The target is an endonuclease from Alphaproteobacteria.

Target sequence: MRTFEPTVYILASRYRGALYTGVTSDLLARIHQHRCGTFDGYAKRRGIESLVWFERHDDIEIAIRREKTIKRWSRQWKFNTIEASNREWRDLAVDLGFSPL

Starting minibinder sequence: MKKLYANLTKAQLLRALRLAAKAYAATQDEDYQHAILAILDVLYENGYMSKARMKRFERWTDNPGEDNDYEELFQ

Modelled complex:
């Protein structure tokens, strides 16, 4: 039986570059879709592909509200949040099994 | 998002860009940055904006703010 995994995530184009905040119930599938350009192809075209942060939740409605909250944060608050767990802005998708960008 | 801008005239695109830049400078909301980048793509693809000017706008979006006057980018 598949586990339902609500997740809020942030993609970046580069260190402190353009950011994309999203929410999904399947992070692996969503990252694949971003990298193939089959979900919001704009992000891929502008290179907003590196997974720099994510947060799992037990409840999709909580995840959706969290995603909306994070979208409204200043860039500095998003930077602080990312850098608290990922100071070097590593592509965390590699840890999930994706090839390096 | 680019589809929203694909049928606009150069003048309409530049007006939309100015409005999005103003909103982005005031809020830093990532949706306005995405709108700016989409408008820049359409301007560049239609030959209305040079690559160098598009890249200057893109760099400005990485460090927006009231002290970083985006109006100079339209000169």
């Amino acid at each position: 039986m598949r586990t339902f995994e609500p997740t809020v995530y942030i993609l970046a184009s580069r260190y402190r570059g353009a950011l994309y905040t999203g929410v999904t119930s399947d992070l692996l599938a969503r990252i694949h879709q971003h990298r193939c350009g089959t979900f919001d192809g704009y992000a891929k075209r502008r290179g907003i592909e590196s997974l720099v942060w994510f947060e799992r939740h037990d409840d999709i409605e909580i995840a959706i509200r969290r995603e909306k909250t994070i979208k409204r944060w200043s860039r500095q608050w998003k930077f602080n949040t990312i850098e608290a767990s990922n100071r070097e802005w590593r592509d965390l998708a590699v840890d999930l099994g994706f090839s390096p960008l | 998002m680019k589809k929203l801008y694909a049928n606009l005239t150069k003048a309409q695109l530049l007006r939309a860009l100015r409005l999005a830049a103003k909103a982005y400078a005031a809020t830093q909301d990532e949706d306005y940055q995405h709108a700016i980048l989409a408008i820049l793509d359409v301007l560049y693809e239609n030959g209305y904006m040079s690559k160098a000017r598009m890249k200057r706008f893109e760099r400005w979006t990485d460090n927006p703010g009231e002290d970083n006057d985006y109006e100079e980018l339209f000169q």

All structures and binding outcomes here are computed predictions, and none has been measured.

If the binder is given Asp62→Trp, it is predicted to bind the target worse than the starting design, our first reference. In helix 4, Asp62 forms a salt bridge with target Arg14 and a backbone hydrogen bond to target Arg75. The variant has no reliable pose, perhaps because bulky, neutral tryptophan cannot keep the charge pair.

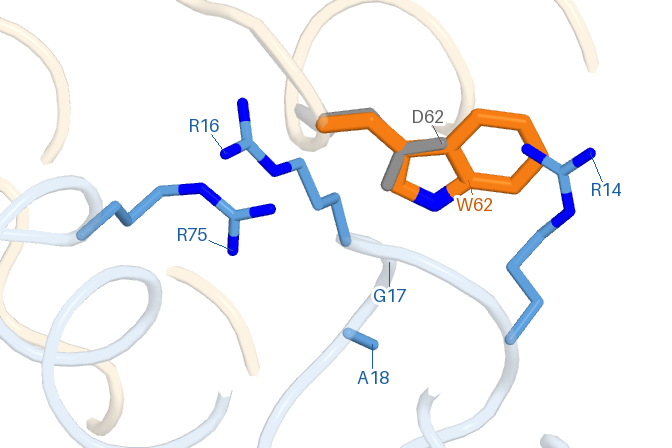
Asp62→Trp, with the old side chain gray, the new one orange and target residues, including Arg14 and Arg75, blue. These views use one predicted model apiece and draw its polar contacts as dashes; a bond that most other predictions lack is treated as absent in the text.

The predicted effect of Asp31→Lys is to reduce binding. Asp31, in helix 3, only grazes target Lys71. The variant cannot be placed with confidence, but repulsion between the two lysines is a plausible cause.

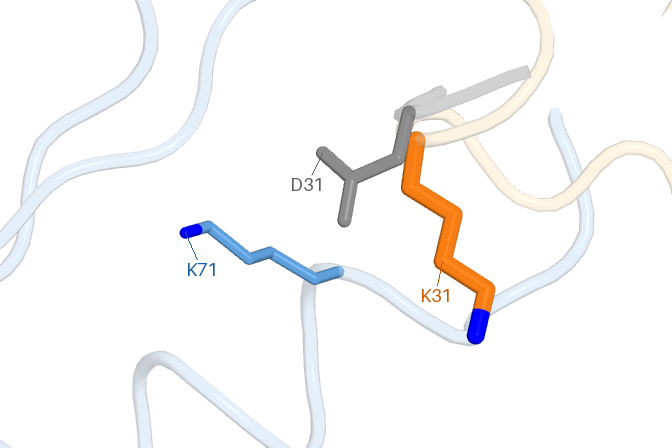
Asp31→Lys beside target Lys71.

Glu30→Lys with Asp62→Thr: predicted to be a poorer binder than the reference. Glu30, in helix 3, rests against target Tyr20, hydrogen-bonds to target Thr21 and pairs with target Lys78. Each mutation removes a salt-bridging acid, so either could explain why no convincing complex emerges.

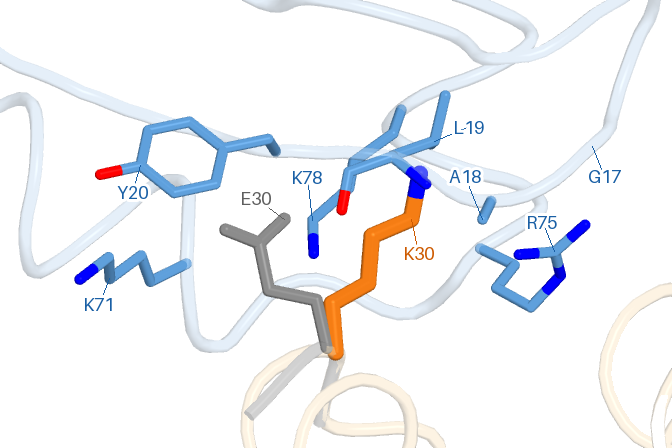
Glu30→Lys, overlaid on the reference pose, near target Tyr20, Lys71 and Lys78.

Given Tyr24→Trp, Gln28→Glu and His34→Phe, the binder is expected to bind about as well as before, so the reference stays. Trp24 in helix 2 and Glu28 in the following loop make fuller contact with target Arg75. In helix 3, Phe34 gives up histidine's hydrogen bond to the target's Leu19 backbone but reaches its Ile48. Gains and losses may cancel.

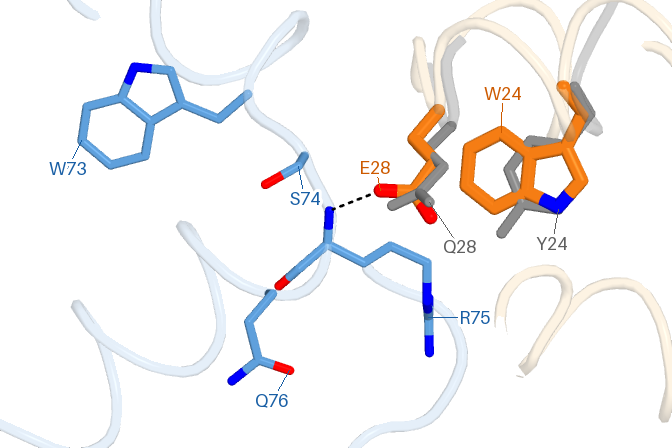
Gln28→Glu and Tyr24→Trp near target Ser74 and Arg75.

Together, Asp29→Glu and Leu37→Val are expected to reduce binding. Loop residue Asp29 only brushes target Lys71, while Leu37 in helix 3 lies against target Tyr42 and Arg46. Valine is shorter and less suited to a helix, though without a dependable pose this explanation is tentative.

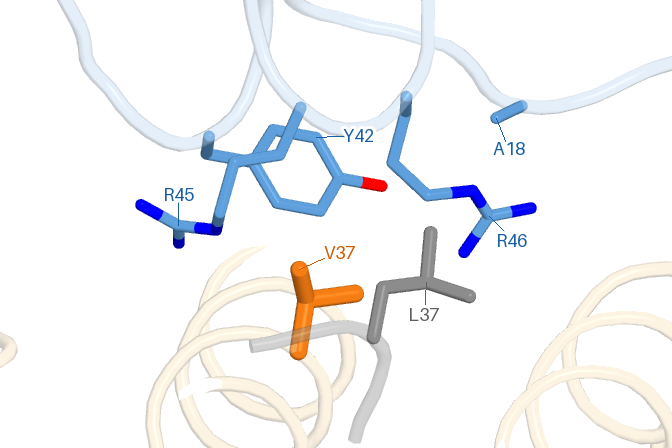
Leu37→Val near target Tyr42 and Arg46.

Asp31→Glu, Gln33→Arg and Leu40→Pro, all in helix 3, are predicted to make a poorer binder. Gln33 touches target Ala18 and hydrogen-bonds to target Arg75, while the other two positions hardly meet the target. The variant's placement is uncertain: arginine may repel that target arginine, and proline may disrupt the helix.

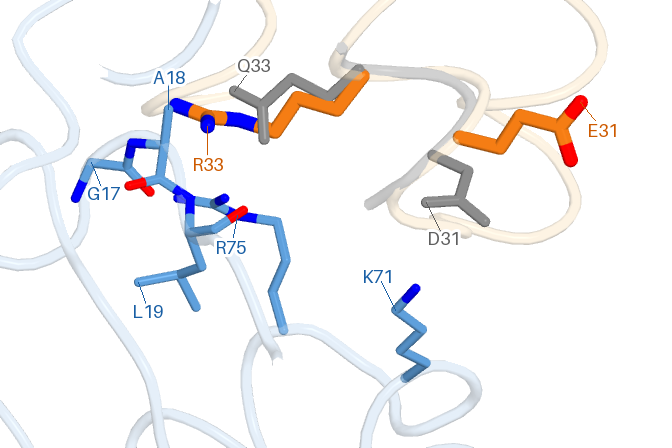
Gln33→Arg and Asp31→Glu, overlaid on the reference pose, near target Ala18, Lys71 and Arg75.

With Gln33→Ile and Asp41→Glu, the binder is predicted to bind worse. Isoleucine cannot make glutamine's side-chain hydrogen bond, and lengthening Asp41 in helix 3 may misalign its salt bridge with target Arg46. No trustworthy pose is available to separate these possibilities.

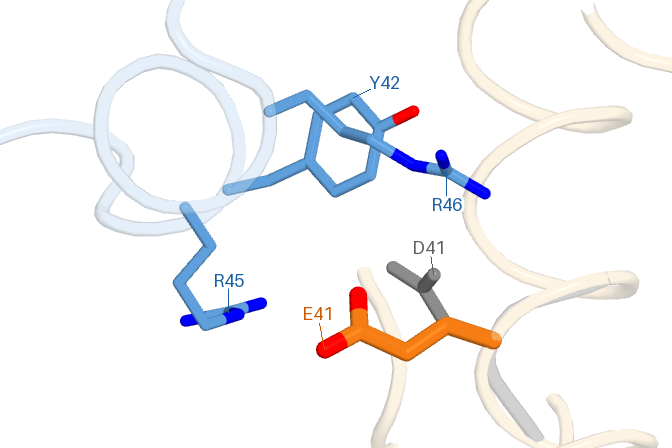
Asp41→Glu, overlaid on the reference pose, near target Arg45 and Arg46.

The predicted effect of Gln28→Glu with Asp29→Trp is to improve binding, and this variant becomes the reference. Glu28 keeps the loop's hydrogen bond to the backbone of target Arg75 and now leans on that residue. Where Asp29 made little contact, Trp29 lies against target Arg72 and hydrogen-bonds to its backbone. An acid and a broad aromatic ring both suit arginine neighbours, so either may contribute.

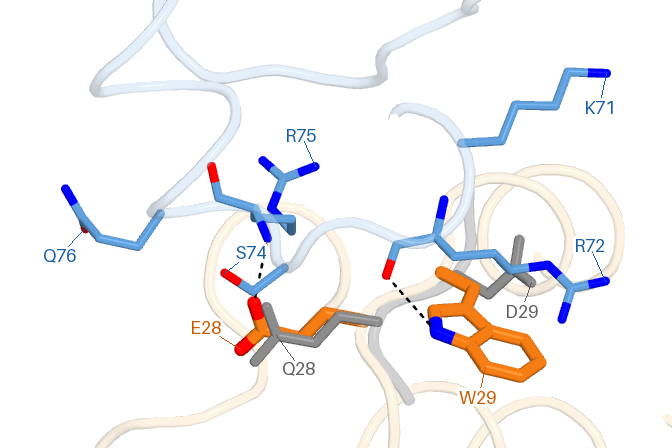
Gln28→Glu and Asp29→Trp near target Arg72, Ser74 and Arg75.

Leu37→Ile with Thr61→Ile: expected to be a poorer binder than the new reference. Position 37 still meets target Tyr42 and Arg46, and position 61 in helix 4 still only skims target Arg75. Nearby hydrogen bonds are both gained and lost, so the contacts offer no clear explanation.

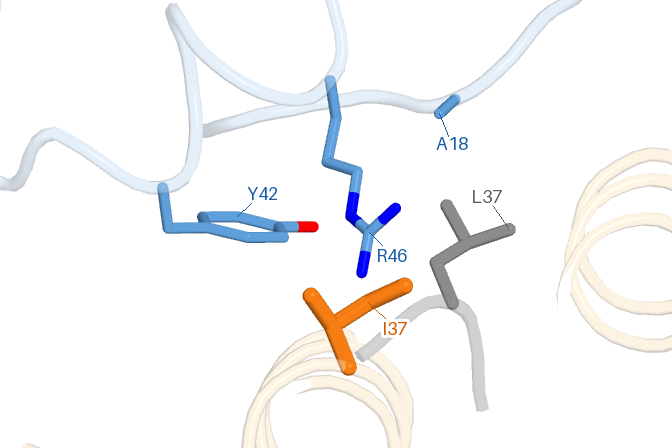
Leu37→Ile near target Ala18, Tyr42 and Arg46.

If the binder takes Asp41→Phe, Thr61→Ile and Pro64→Ile, it is predicted to bind far worse. Phenylalanine cannot replace the salt bridge to target Arg46, and removing Pro64 may loosen a loop that rests on target Arg75. Both are inferences, since the variant has no well-defined pose.

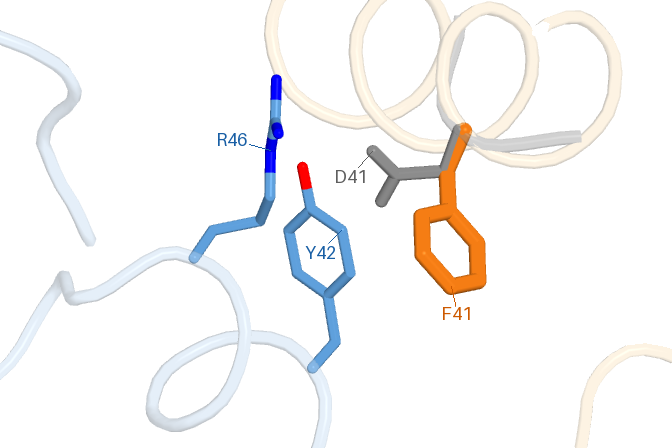
Asp41→Phe, overlaid on the reference pose, near target Tyr42 and Arg46.

Trp29→Gln, Glu58→Thr and Asp62→His are expected to reduce binding greatly. They remove the ring facing target Arg72 and the helix 4 acids paired with target Arg46 and Arg14. These combined losses may be why the complex cannot be modelled reliably.

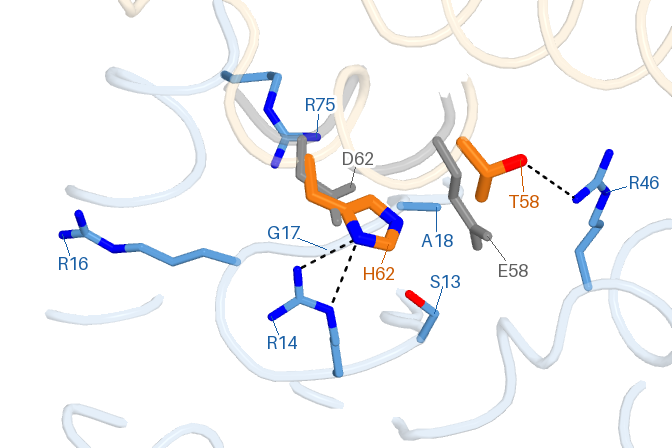
Asp62→His and Glu58→Thr near target Arg14, Arg46 and Arg75.

His34→Asn with Leu37→Phe: predicted to be a better binder, and both mutations are carried forward. Asn34 gives up histidine's contacts with target Leu19 and Tyr20, instead touching and hydrogen-bonding to target Tyr42. Phe37 keeps leucine's partners, target Tyr42 and Arg46, which may prefer a flat ring. Meanwhile, binder Gln33 moves its hydrogen bond from target Arg75 to the target's Leu19 backbone, and binder Trp29 loses its hydrogen bond. Neither mutation can be credited alone.

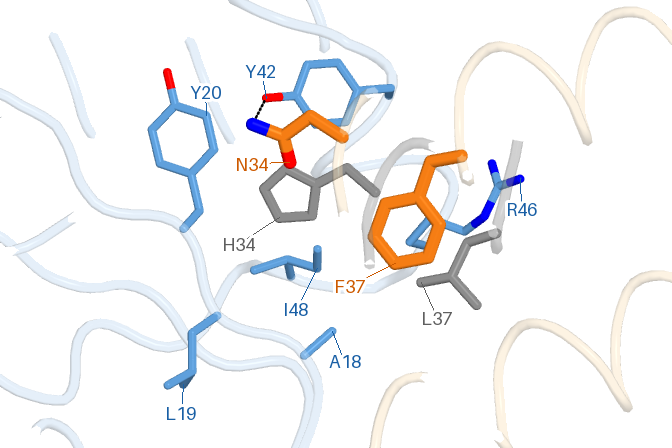
Leu37→Phe and His34→Asn near target Tyr20, Tyr42 and Arg46.

Given Gln33→Tyr and Leu40→Trp, the binder is expected to bind far worse. Gln33 holds the backbone of target Leu19, whereas Leu40 scarcely reaches target Arg46. Two large rings may crowd this face of helix 3 and cost that hydrogen bond, although the pose is too uncertain to tell.

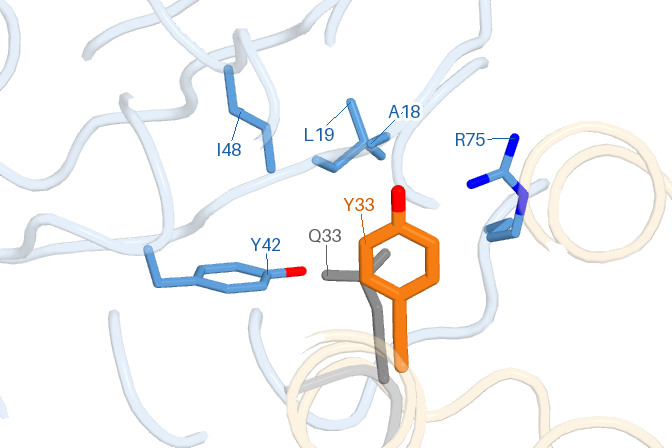
Gln33→Tyr near target Ala18, Leu19 and Arg75.

The predicted effect of Glu45→Asp is to improve binding, so it joins the reference. Glu45, in helix 3, has no lasting target contact, but Asp45 forms a salt bridge with target Arg45. The charge is unchanged, which suggests that the shorter side chain positions it better.

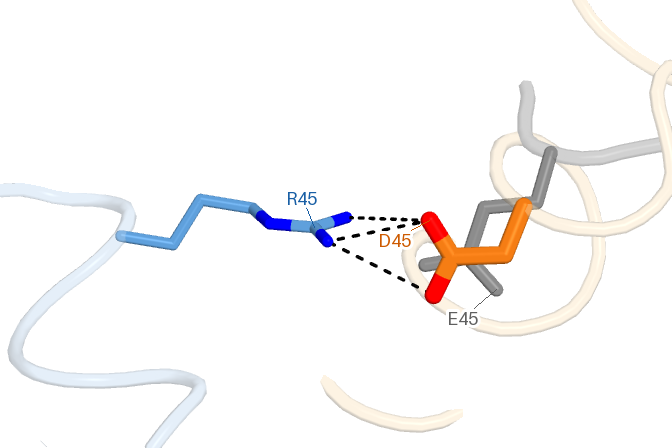
Glu45→Asp beside target Arg45.

Trp29→Glu in the binder is predicted to give weaker binding than the reference. Both side chains lie against target Arg72, but glutamate forms no salt bridge despite its complementary charge. Tryptophan's broad surface appears more useful here than an acid.

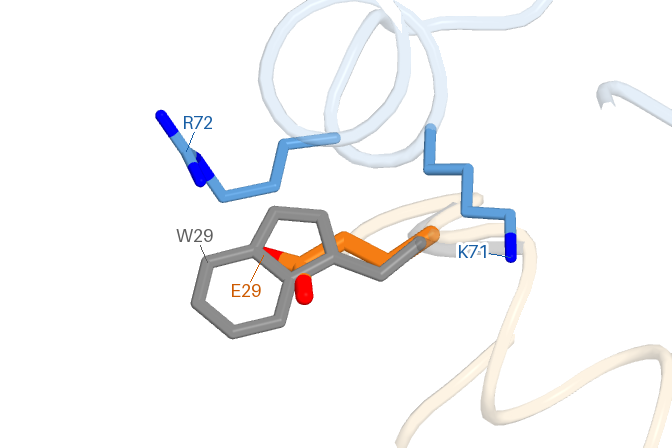
Trp29→Glu near target Lys71 and Arg72.

With Glu28→Gly and Glu30→His, the binder is predicted to bind far worse. Glycine removes the side chain beside target Arg75 and may make the loop more flexible. Histidine cannot reproduce Glu30's salt bridge to target Lys78 and may upset its hydrogen bonds to target Thr21. No credible bound arrangement is found.

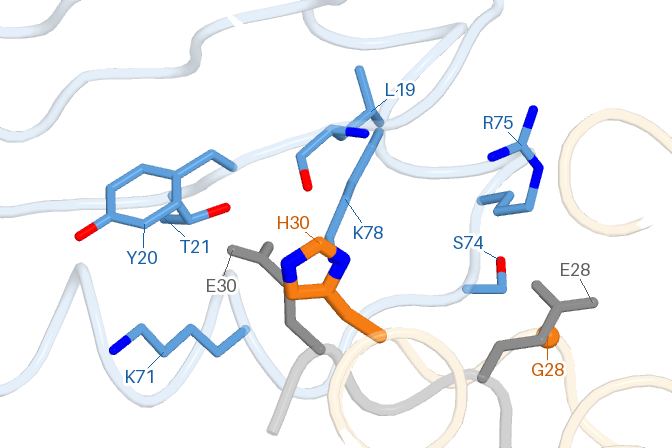
Glu30→His and Glu28→Gly near target Thr21, Arg75 and Lys78.

Phe37→Tyr, Glu66→Pro and Glu72→Pro are expected to improve binding, and all are kept. Tyr37 retains phenylalanine's contacts with target Tyr42 and Arg46 but drops one with target Ala18. Binder positions 66, in a loop, and 72, in helix 5, have no persistent target contact before or after. The contacts do not explain this gain.

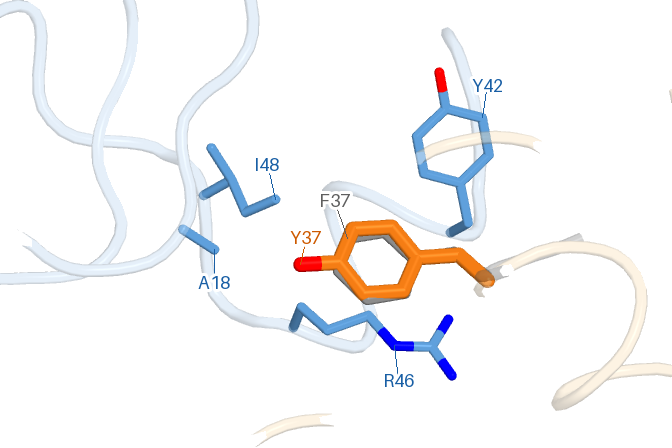
Phe37→Tyr near target Ala18, Tyr42 and Arg46.

This variant is the best overall, with a confidently modelled interface and far better predicted binding than the start. It carries Gln28→Glu, Asp29→Trp, His34→Asn, Leu37→Tyr, Glu45→Asp, Glu66→Pro and Glu72→Pro.

Final sequence: MKKLYANLTKAQLLRALRLAAKAYAATEWEDYQNAIYAILDVLYDNGYMSKARMKRFERWTDNPGPDNDYEPLFQ

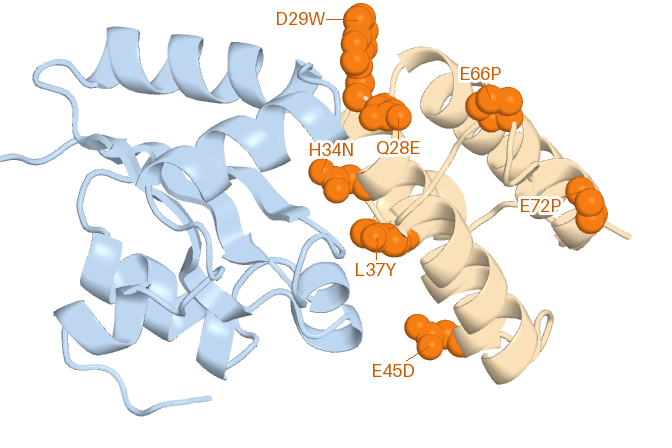
The final complex, with the target pale blue, the binder pale orange and side chains that differ from the start as orange spheres.

Against this arginine- and lysine-rich site, the predictions favor well-placed acids on the binder. Glu30 engages target Thr21 and Lys78, Asp41 and Asp45 pair with target Arg45, Asp41 and Glu58 with target Arg46, and Asp62 with target Arg14, while Glu28 sits against target Arg75. They also favor aromatic rings at binder position 29, facing target Arg72, and position 37, facing target Tyr42 and Arg46. Between these, the amides of Gln33 and Asn34 supply hydrogen bonds to the target's Leu19 backbone and its Tyr42.

The predictions disfavor removing the salt-bridging acids, placing positive charges at binder positions 30, 31 or 33, using valine or isoleucine at 37, and putting proline at 40 or large rings at 33 and 40. Single mutations support the preferences at 29, 31, 45 and 62; the others rest on combined mutations and are less certain.